# Side-chain requirements at a nanobody interface with a Bacillus glutaredoxin domain

The starting design was a nanobody (VHH) that sat across helices and an adjoining loop of its target, a glutaredoxin domain-containing protein from Bacillus. All structures and effects on binding were computed, and none was measured.

Target sequence: MNLVMFKTVMCPKCAVISKFLRDQGVTFAVVDAEKQQKLVENFQIMSVPTTILLADDETEIARTTGVNPVELMELIHRLREGEMSNV

Starting nanobody: QVQLQESGGGLVQAGGSLRLSCVASGRISSSYTMVWFRQAPGKERKFVAAIKGSRTAYAESVKGRFTISRDNAKNTVHLQMNSLKPEDTAVYYCHSDDEGSPDDYWGKGTQVTVSS

Structure prediction before any mutation:
Amino acid sequence: MNLVMFKTVMCPKCAVISKFLRDQGVTFAVVDAEKQQKLVENFQIMSVPTTILLADDETEIARTTGVNPVELMELIHRLREGEMSNV
Amino acid sequence: QVQLQESGGGLVQAGGSLRLSCVASGRISSSYTMVWFRQAPGKERKFVAAIKGSRTAYAESVKGRFTISRDNAKNTVHLQMNSLKPEDTAVYYCHSDDEGSPDDYWGKGTQVTVSS
């Protein structure tokens, strides 16, 4: 499982989420929603930041939009449970 | 449309307690995520605690010492801070994010100073 954050260049909320994820010790990928139109269309991104938990086959498990640490922590918990199950 | 006001900050000795409050002017629903952030001088704003409905989340550095709670009848969120450390010194900000709207809201902040 992997975390992906969709952002734009000018996105103060995205900076807040990036800091949050780094402080949790979580590795995540960043997608520029202005340059990656195929990914935006495929995942139906309607606003940024949008953070998505992906399965290993890149299908969506769950998402959260905006500055929502409760939901972000739930995504992180699921990511960490998946890593523990693979040990 | 929604204004947030923090209160309850102050100077306290290490090991002491403070209770912060964040009062919303205007209607907030239980679906709103209410968040406490803090910012020490020269540092980036850091997550402290959040509540959405009955669900809560805490930064690891405050887990077990801080408790977030919500009084929906009074449009108020509280942060009970126990066993305070000098590292907790910061301006504490209240934040509201409405998942059904692009808008979010920030308070002006309240200073917490923990002396050694």

Numbering is sequential along each chain and follows no antibody scheme. Residues belong to the nanobody unless assigned to the target.

At the target loop, T33 of CDR1 hydrogen-bonded to target N68, while H95 and D97 of CDR3 lay against target V67. V35, F47 and A50 surrounded target P69. In CDR2, R55 and A57 rested on target V70, and K52 and R55 formed salt bridges with target E71 and E74, respectively. Framework residues F37, E44 and F47 met target V16, K19 and F20, and D104 lay against target K13.

## The target loop and its surroundings

The first variant carried D97→L, replacing an aspartate that touched target V67 and hydrogen-bonded to its backbone. Predicted binding worsened greatly, and the nanobody could not be placed reliably on the target. Leucine is of similar size, but its side chain cannot form a hydrogen bond, which may explain the loss.

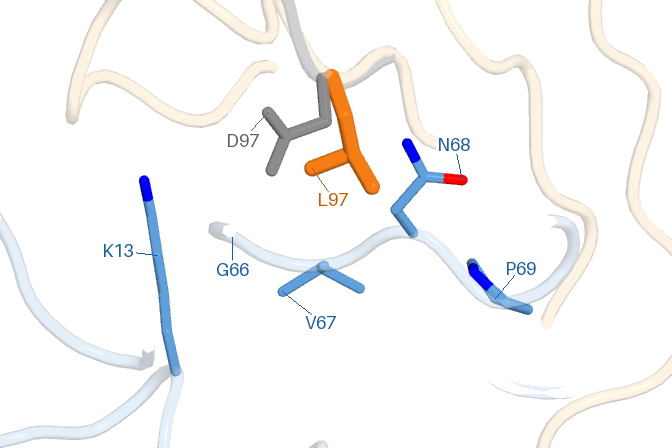
D97→L laid onto the earlier pose, with the old side chain gray, the new one orange, and target K13 and G66 to P69 blue. Only one of the repeated predictions is pictured each time, with dashes for its possible hydrogen bonds; a bond that most other predictions lack is treated as absent in the text.

D97→W put a large aromatic ring at the same contact with target V67. This variant was predicted to lose much of its affinity, and its position was again uncertain. Both results suggested that hydrophobic bulk could not replace a small hydrogen-bond acceptor beside the loop.

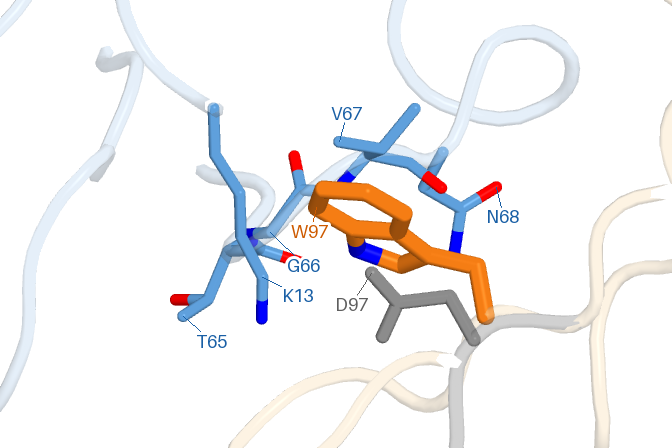
D97→W laid onto the earlier pose, beside target K13 and T65 to N68.

I51→V shortened a CDR2 residue that only grazed target V70. By prediction, it probably made no difference to binding. Valine kept the same marginal contact, so the missing methyl group apparently mattered little, and the starting design was retained.

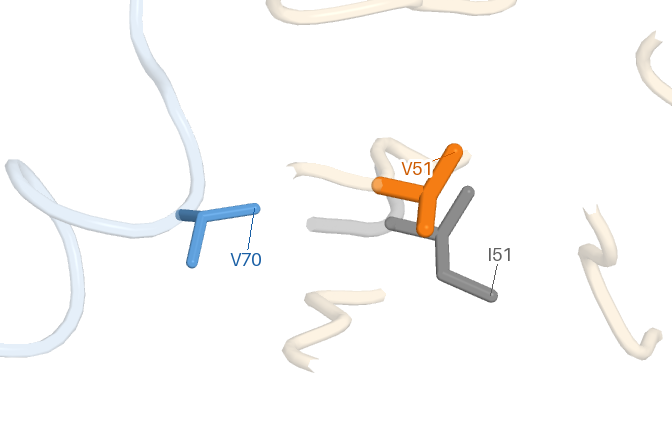
I51→V beside target V70.

D97→P and P102→A together altered the hydrogen-bond partner of target V67 and a proline in faint contact with target K13. Computed binding was far worse, with no dependable arrangement of the complex. Proline removes the carboxylate at 97 and constrains the backbone, although the effects of the two substitutions could not be separated.

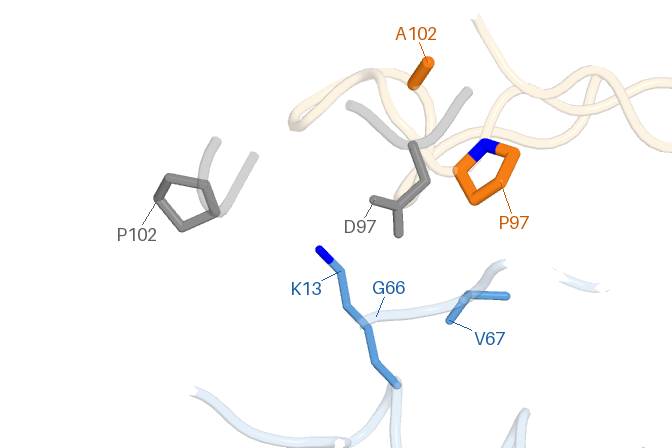
D97→P and P102→A with target K13, G66 and V67.

A57→Y enlarged a residue whose methyl group rested on target V70. The variant was expected to bind far more weakly than the starting design. Its contacts could not be assigned with confidence, but tyrosine plausibly needed more room than this close approach to the helix allowed.

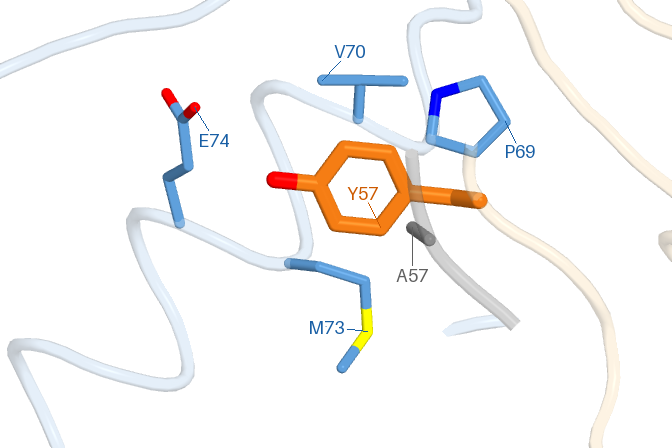
A57→Y with target P69, V70, M73 and E74.

T33→Y replaced the threonine that touched and hydrogen-bonded to target N68. The modelling indicated that it probably impaired binding severely, and gave no trustworthy placement. Tyrosine also has a hydroxyl, but carries it much farther from the backbone, perhaps too far to serve the same partner.

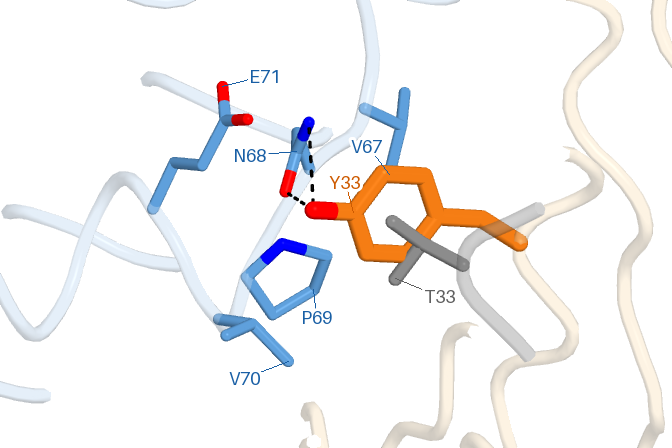
T33→Y with target V67 to E71.

E99→D and P102→L changed a glutamate near the like-charged target E71 and the proline that brushed target K13. Predicted binding held, and the pair was not adopted. D99 made a backbone hydrogen bond to target T65, while L102 remained at the fringe of target K13. The new bond apparently brought no net benefit in this combination.

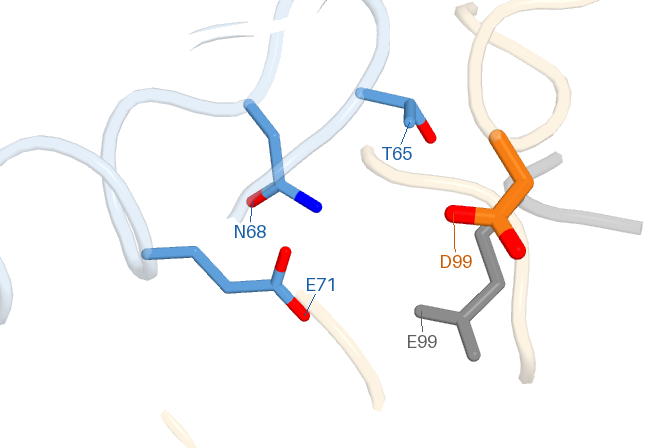
E99→D with target T65, N68 and E71.

A50→I and H95→Y enlarged residues lying against target P69 and V67, respectively. The variant was predicted to suffer a large loss of affinity, and no reliable binding mode emerged. Crowding at the centre of the interface was a plausible cause, but either substitution could have been responsible.

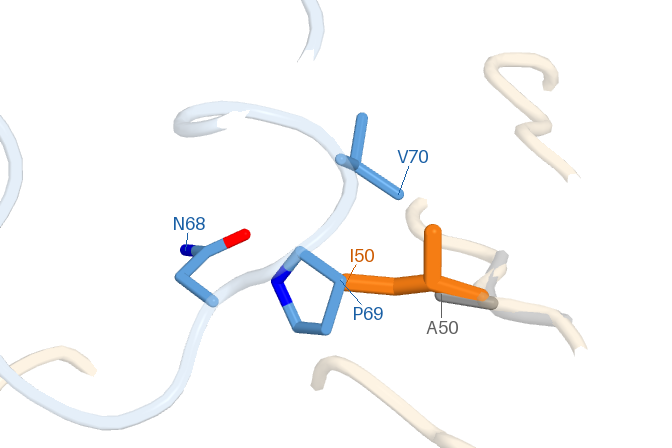
A50→I laid onto the earlier pose, with target N68, P69 and V70.

E99→D was then made alone, shortening the acidic side chain near target E71. It probably left binding unchanged, according to the calculation. D99 only skimmed target T65 and N68, suggesting that the nearby like charge had cost little. The starting design remained the best design so far.

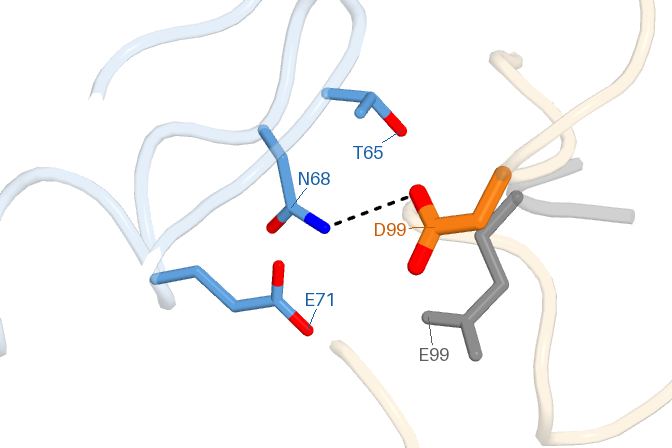
E99→D as a single substitution, with target T65, N68 and E71.

## CDR3 beside target K13

D98→E and S101→T each added a carbon to a residue with no persistent target contact. Predicted binding improved, and this variant became the best design so far. E98 still had no lasting partner, and T101 just reached target K13. These contacts did not explain the gain, nor could it be assigned to either substitution.

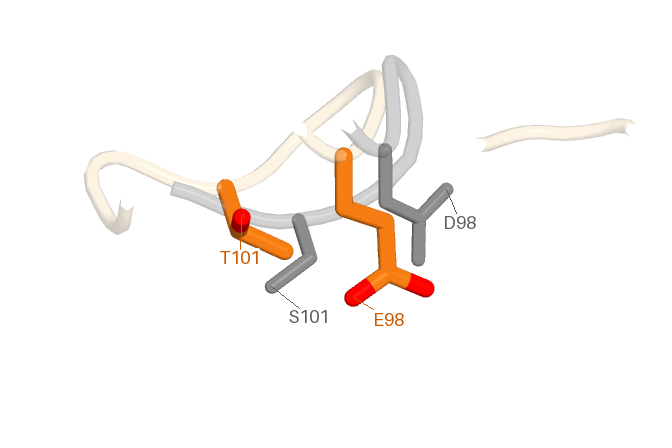
S101→T and D98→E, with no target residue close enough to be drawn.

On that background, D104→Q replaced the aspartate lying against target K13 with a longer, neutral amide. The variant was predicted to gain affinity and was carried forward. Q104 lay against the same lysine. Since the aspartate had formed no salt bridge there, fit along the lysine side chain may have mattered more than opposite charge.

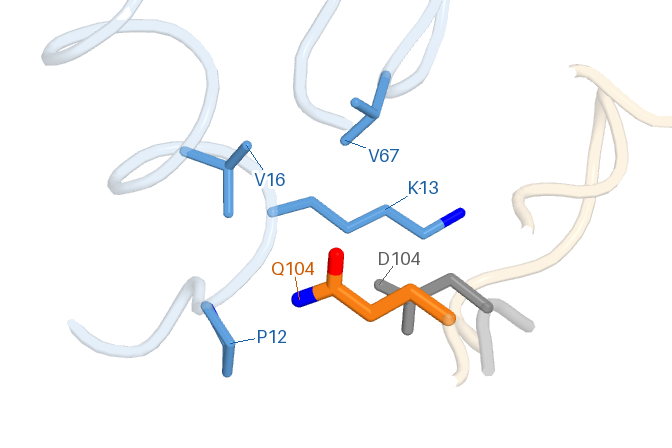
D104→Q with target P12, K13, V16 and V67.

## The surface around target P69 and V70

R55→K and A57→V were introduced together. R55 had touched target V70 and paired with target E74, while A57 by now contacted target V70 and M73. In the model, the pair probably weakened binding greatly. Yet K55 kept both interactions, and V57 added target P69 to those of alanine. The contacts alone did not account for the loss, which may have reflected poorer geometry.

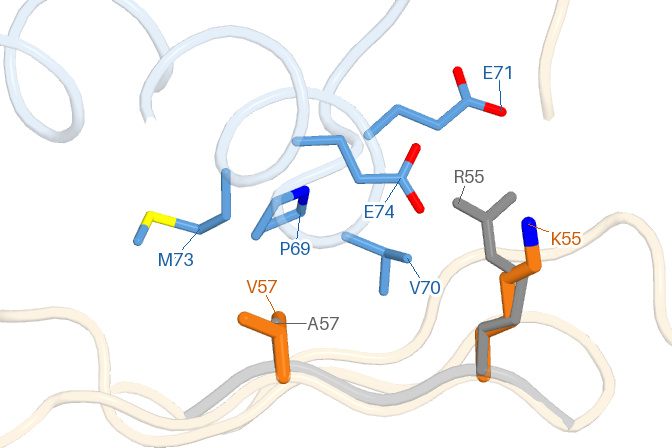
A57→V and R55→K with target P69, V70, E71, M73 and E74.

A50→G removed a methyl group from against target P69, and the accompanying T101→V changed a residue whose backbone now hydrogen-bonded to target K13. Computed binding worsened. G50 only brushed target V70, and R55 lost its contact with that residue, while V101 kept the backbone bond. Looser CDR2 packing, loss of the threonine hydroxyl, or both may have contributed.

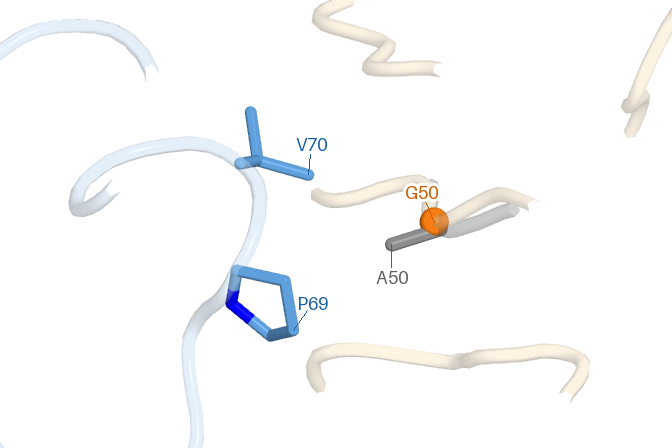
A50→G with target P69 and V70.

V35→K replaced a valine touching target P69, and was paired with D97→P. At this stage D97 formed a salt bridge with target K13, lay against target G66 and V67, and hydrogen-bonded to the latter's backbone. The variant was predicted to bind far more weakly and could not be positioned with confidence. This matched every earlier replacement of D97, although a lysine in a nonpolar patch could also have been costly.

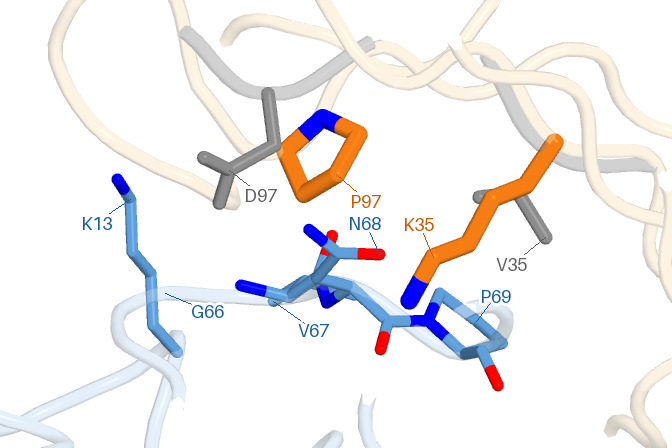
D97→P and V35→K laid onto the earlier pose, with target K13 and G66 to P69.

A57→V alone enlarged the alanine facing target V70 and M73. It probably impaired binding, as modelled, even though valine kept both contacts and also reached target P69. Together with the tyrosine result, this suggested room for only a small side chain. The larger loss in the earlier pair implied that R55→K had carried an additional cost.

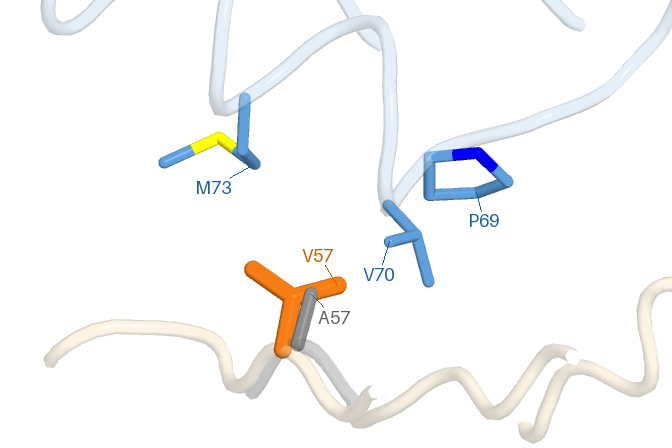
A57→V with target P69, V70 and M73.

## The CDR3 backbone and positions in CDR1 and CDR2

V35→A trimmed the valine touching target P69, while D103→Y replaced an aspartate whose backbone hydrogen-bonded to target K13. Predicted binding improved, and both substitutions entered the best design so far. Y103 kept the backbone bond, A35 made no lasting target contact, and E44 no longer rested on target K19. The contacts offered no clear explanation, and neither substitution was tested alone.

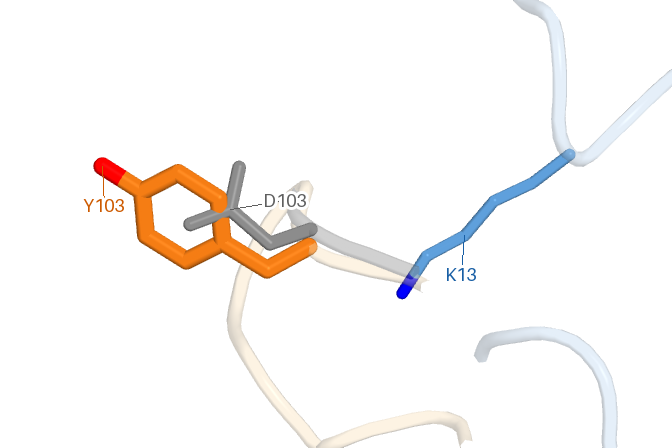
D103→Y with target K13.

T56→I and T101→E replaced two threonines, the first grazing target V70 and the second bonded through its backbone to target K13. The variant was expected to lose affinity relative to the best design so far. Both new residues preserved those contacts, but Y103 lost its backbone bond to target K13. A disturbance of CDR3 was therefore possible, although T56→I could also have contributed.

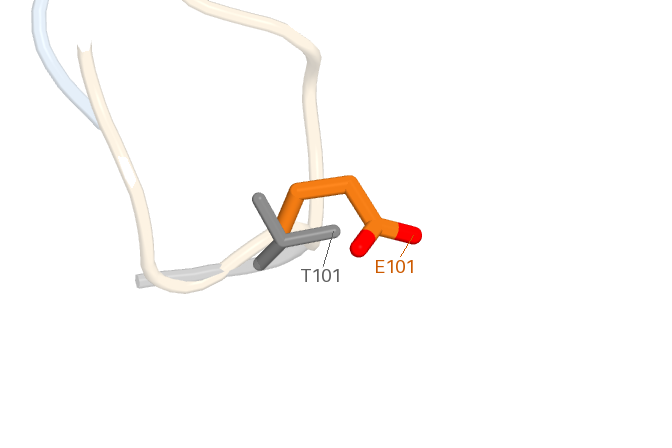
T101→E, with no target residue close enough to be drawn.

T101→I changed only the threonine whose backbone bonded to target K13. The prediction was that it probably weakened binding. The bond survived, leaving the loss unexplained by contacts. Valine, glutamate and isoleucine all lack threonine's hydroxyl, which may have helped to shape CDR3, but only isoleucine was tested in isolation.

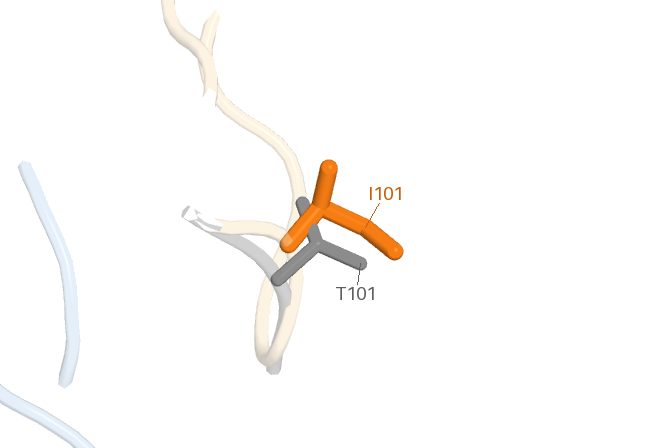
T101→I, with no target residue near enough to appear.

Y103→E and Q104→A altered two partners of target K13, one bonded through its backbone and the other lying against the lysine. Computed binding worsened, although both kinds of contact persisted. A smaller packing surface or the return of negative charge to this stretch of CDR3 might have been responsible.

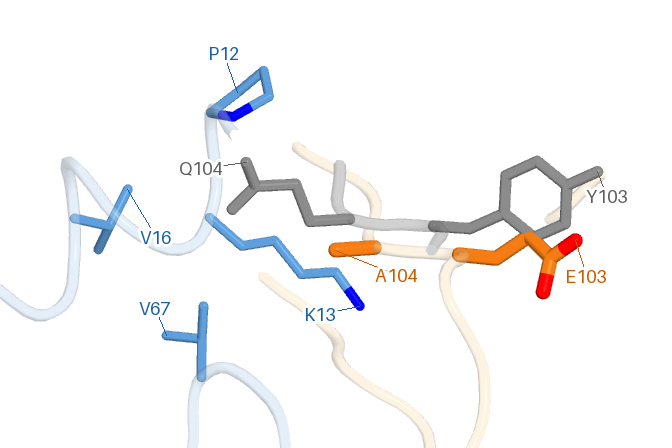
Q104→A and Y103→E with target P12, K13, V16 and V67.

## The interface as a whole

The best design overall carried V35→A, D98→E, S101→T, D103→Y and D104→Q. It was predicted to bind far better than the starting design, and its interface was modelled with confidence.

Final nanobody: QVQLQESGGGLVQAGGSLRLSCVASGRISSSYTMAWFRQAPGKERKFVAAIKGSRTAYAESVKGRFTISRDNAKNTVHLQMNSLKPEDTAVYYCHSDEEGTPYQYWGKGTQVTVSS

Several unchanged residues had acquired contacts. K46 formed a salt bridge with target D23, W106 rested on target V16, and R55 paired with target E71 as well as target E74. T33 still touched target N68, but without its original hydrogen bond.

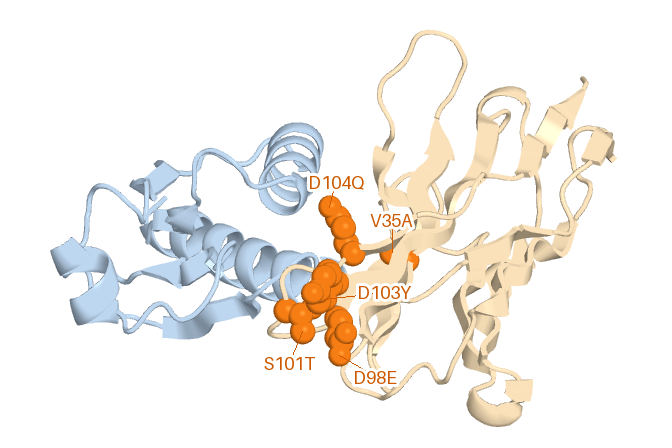
The whole final complex, with the target pale blue, the nanobody pale orange and the side chains that differ from the start as orange spheres.

The predictions favored a binder that met the target loop with compact polar residues: above all aspartate at 97, which engaged both target K13 and the backbone of target V67, along with T33 and H95. Against target P69, V70 and M73, they favored alanine at 57 and, less certainly, at 50, with K52 and R55 complementing the nearby acidic residues. Aromatic F37, F47 and W106 covered target V16 and F20, although these positions were never varied.

Around target K13, the preferred arrangement combined backbone hydrogen bonds from 101 and 103 with threonine at 101 and neutral glutamine at 104. Tyrosine at 103 and alanine at 35 were supported only as a pair. The predictions argued against replacing D97, adding bulk at 33 or 57, enlarging 50 and 95 together, or making 101 hydrophobic, and they suggested that lysine was a poor stand-in for R55.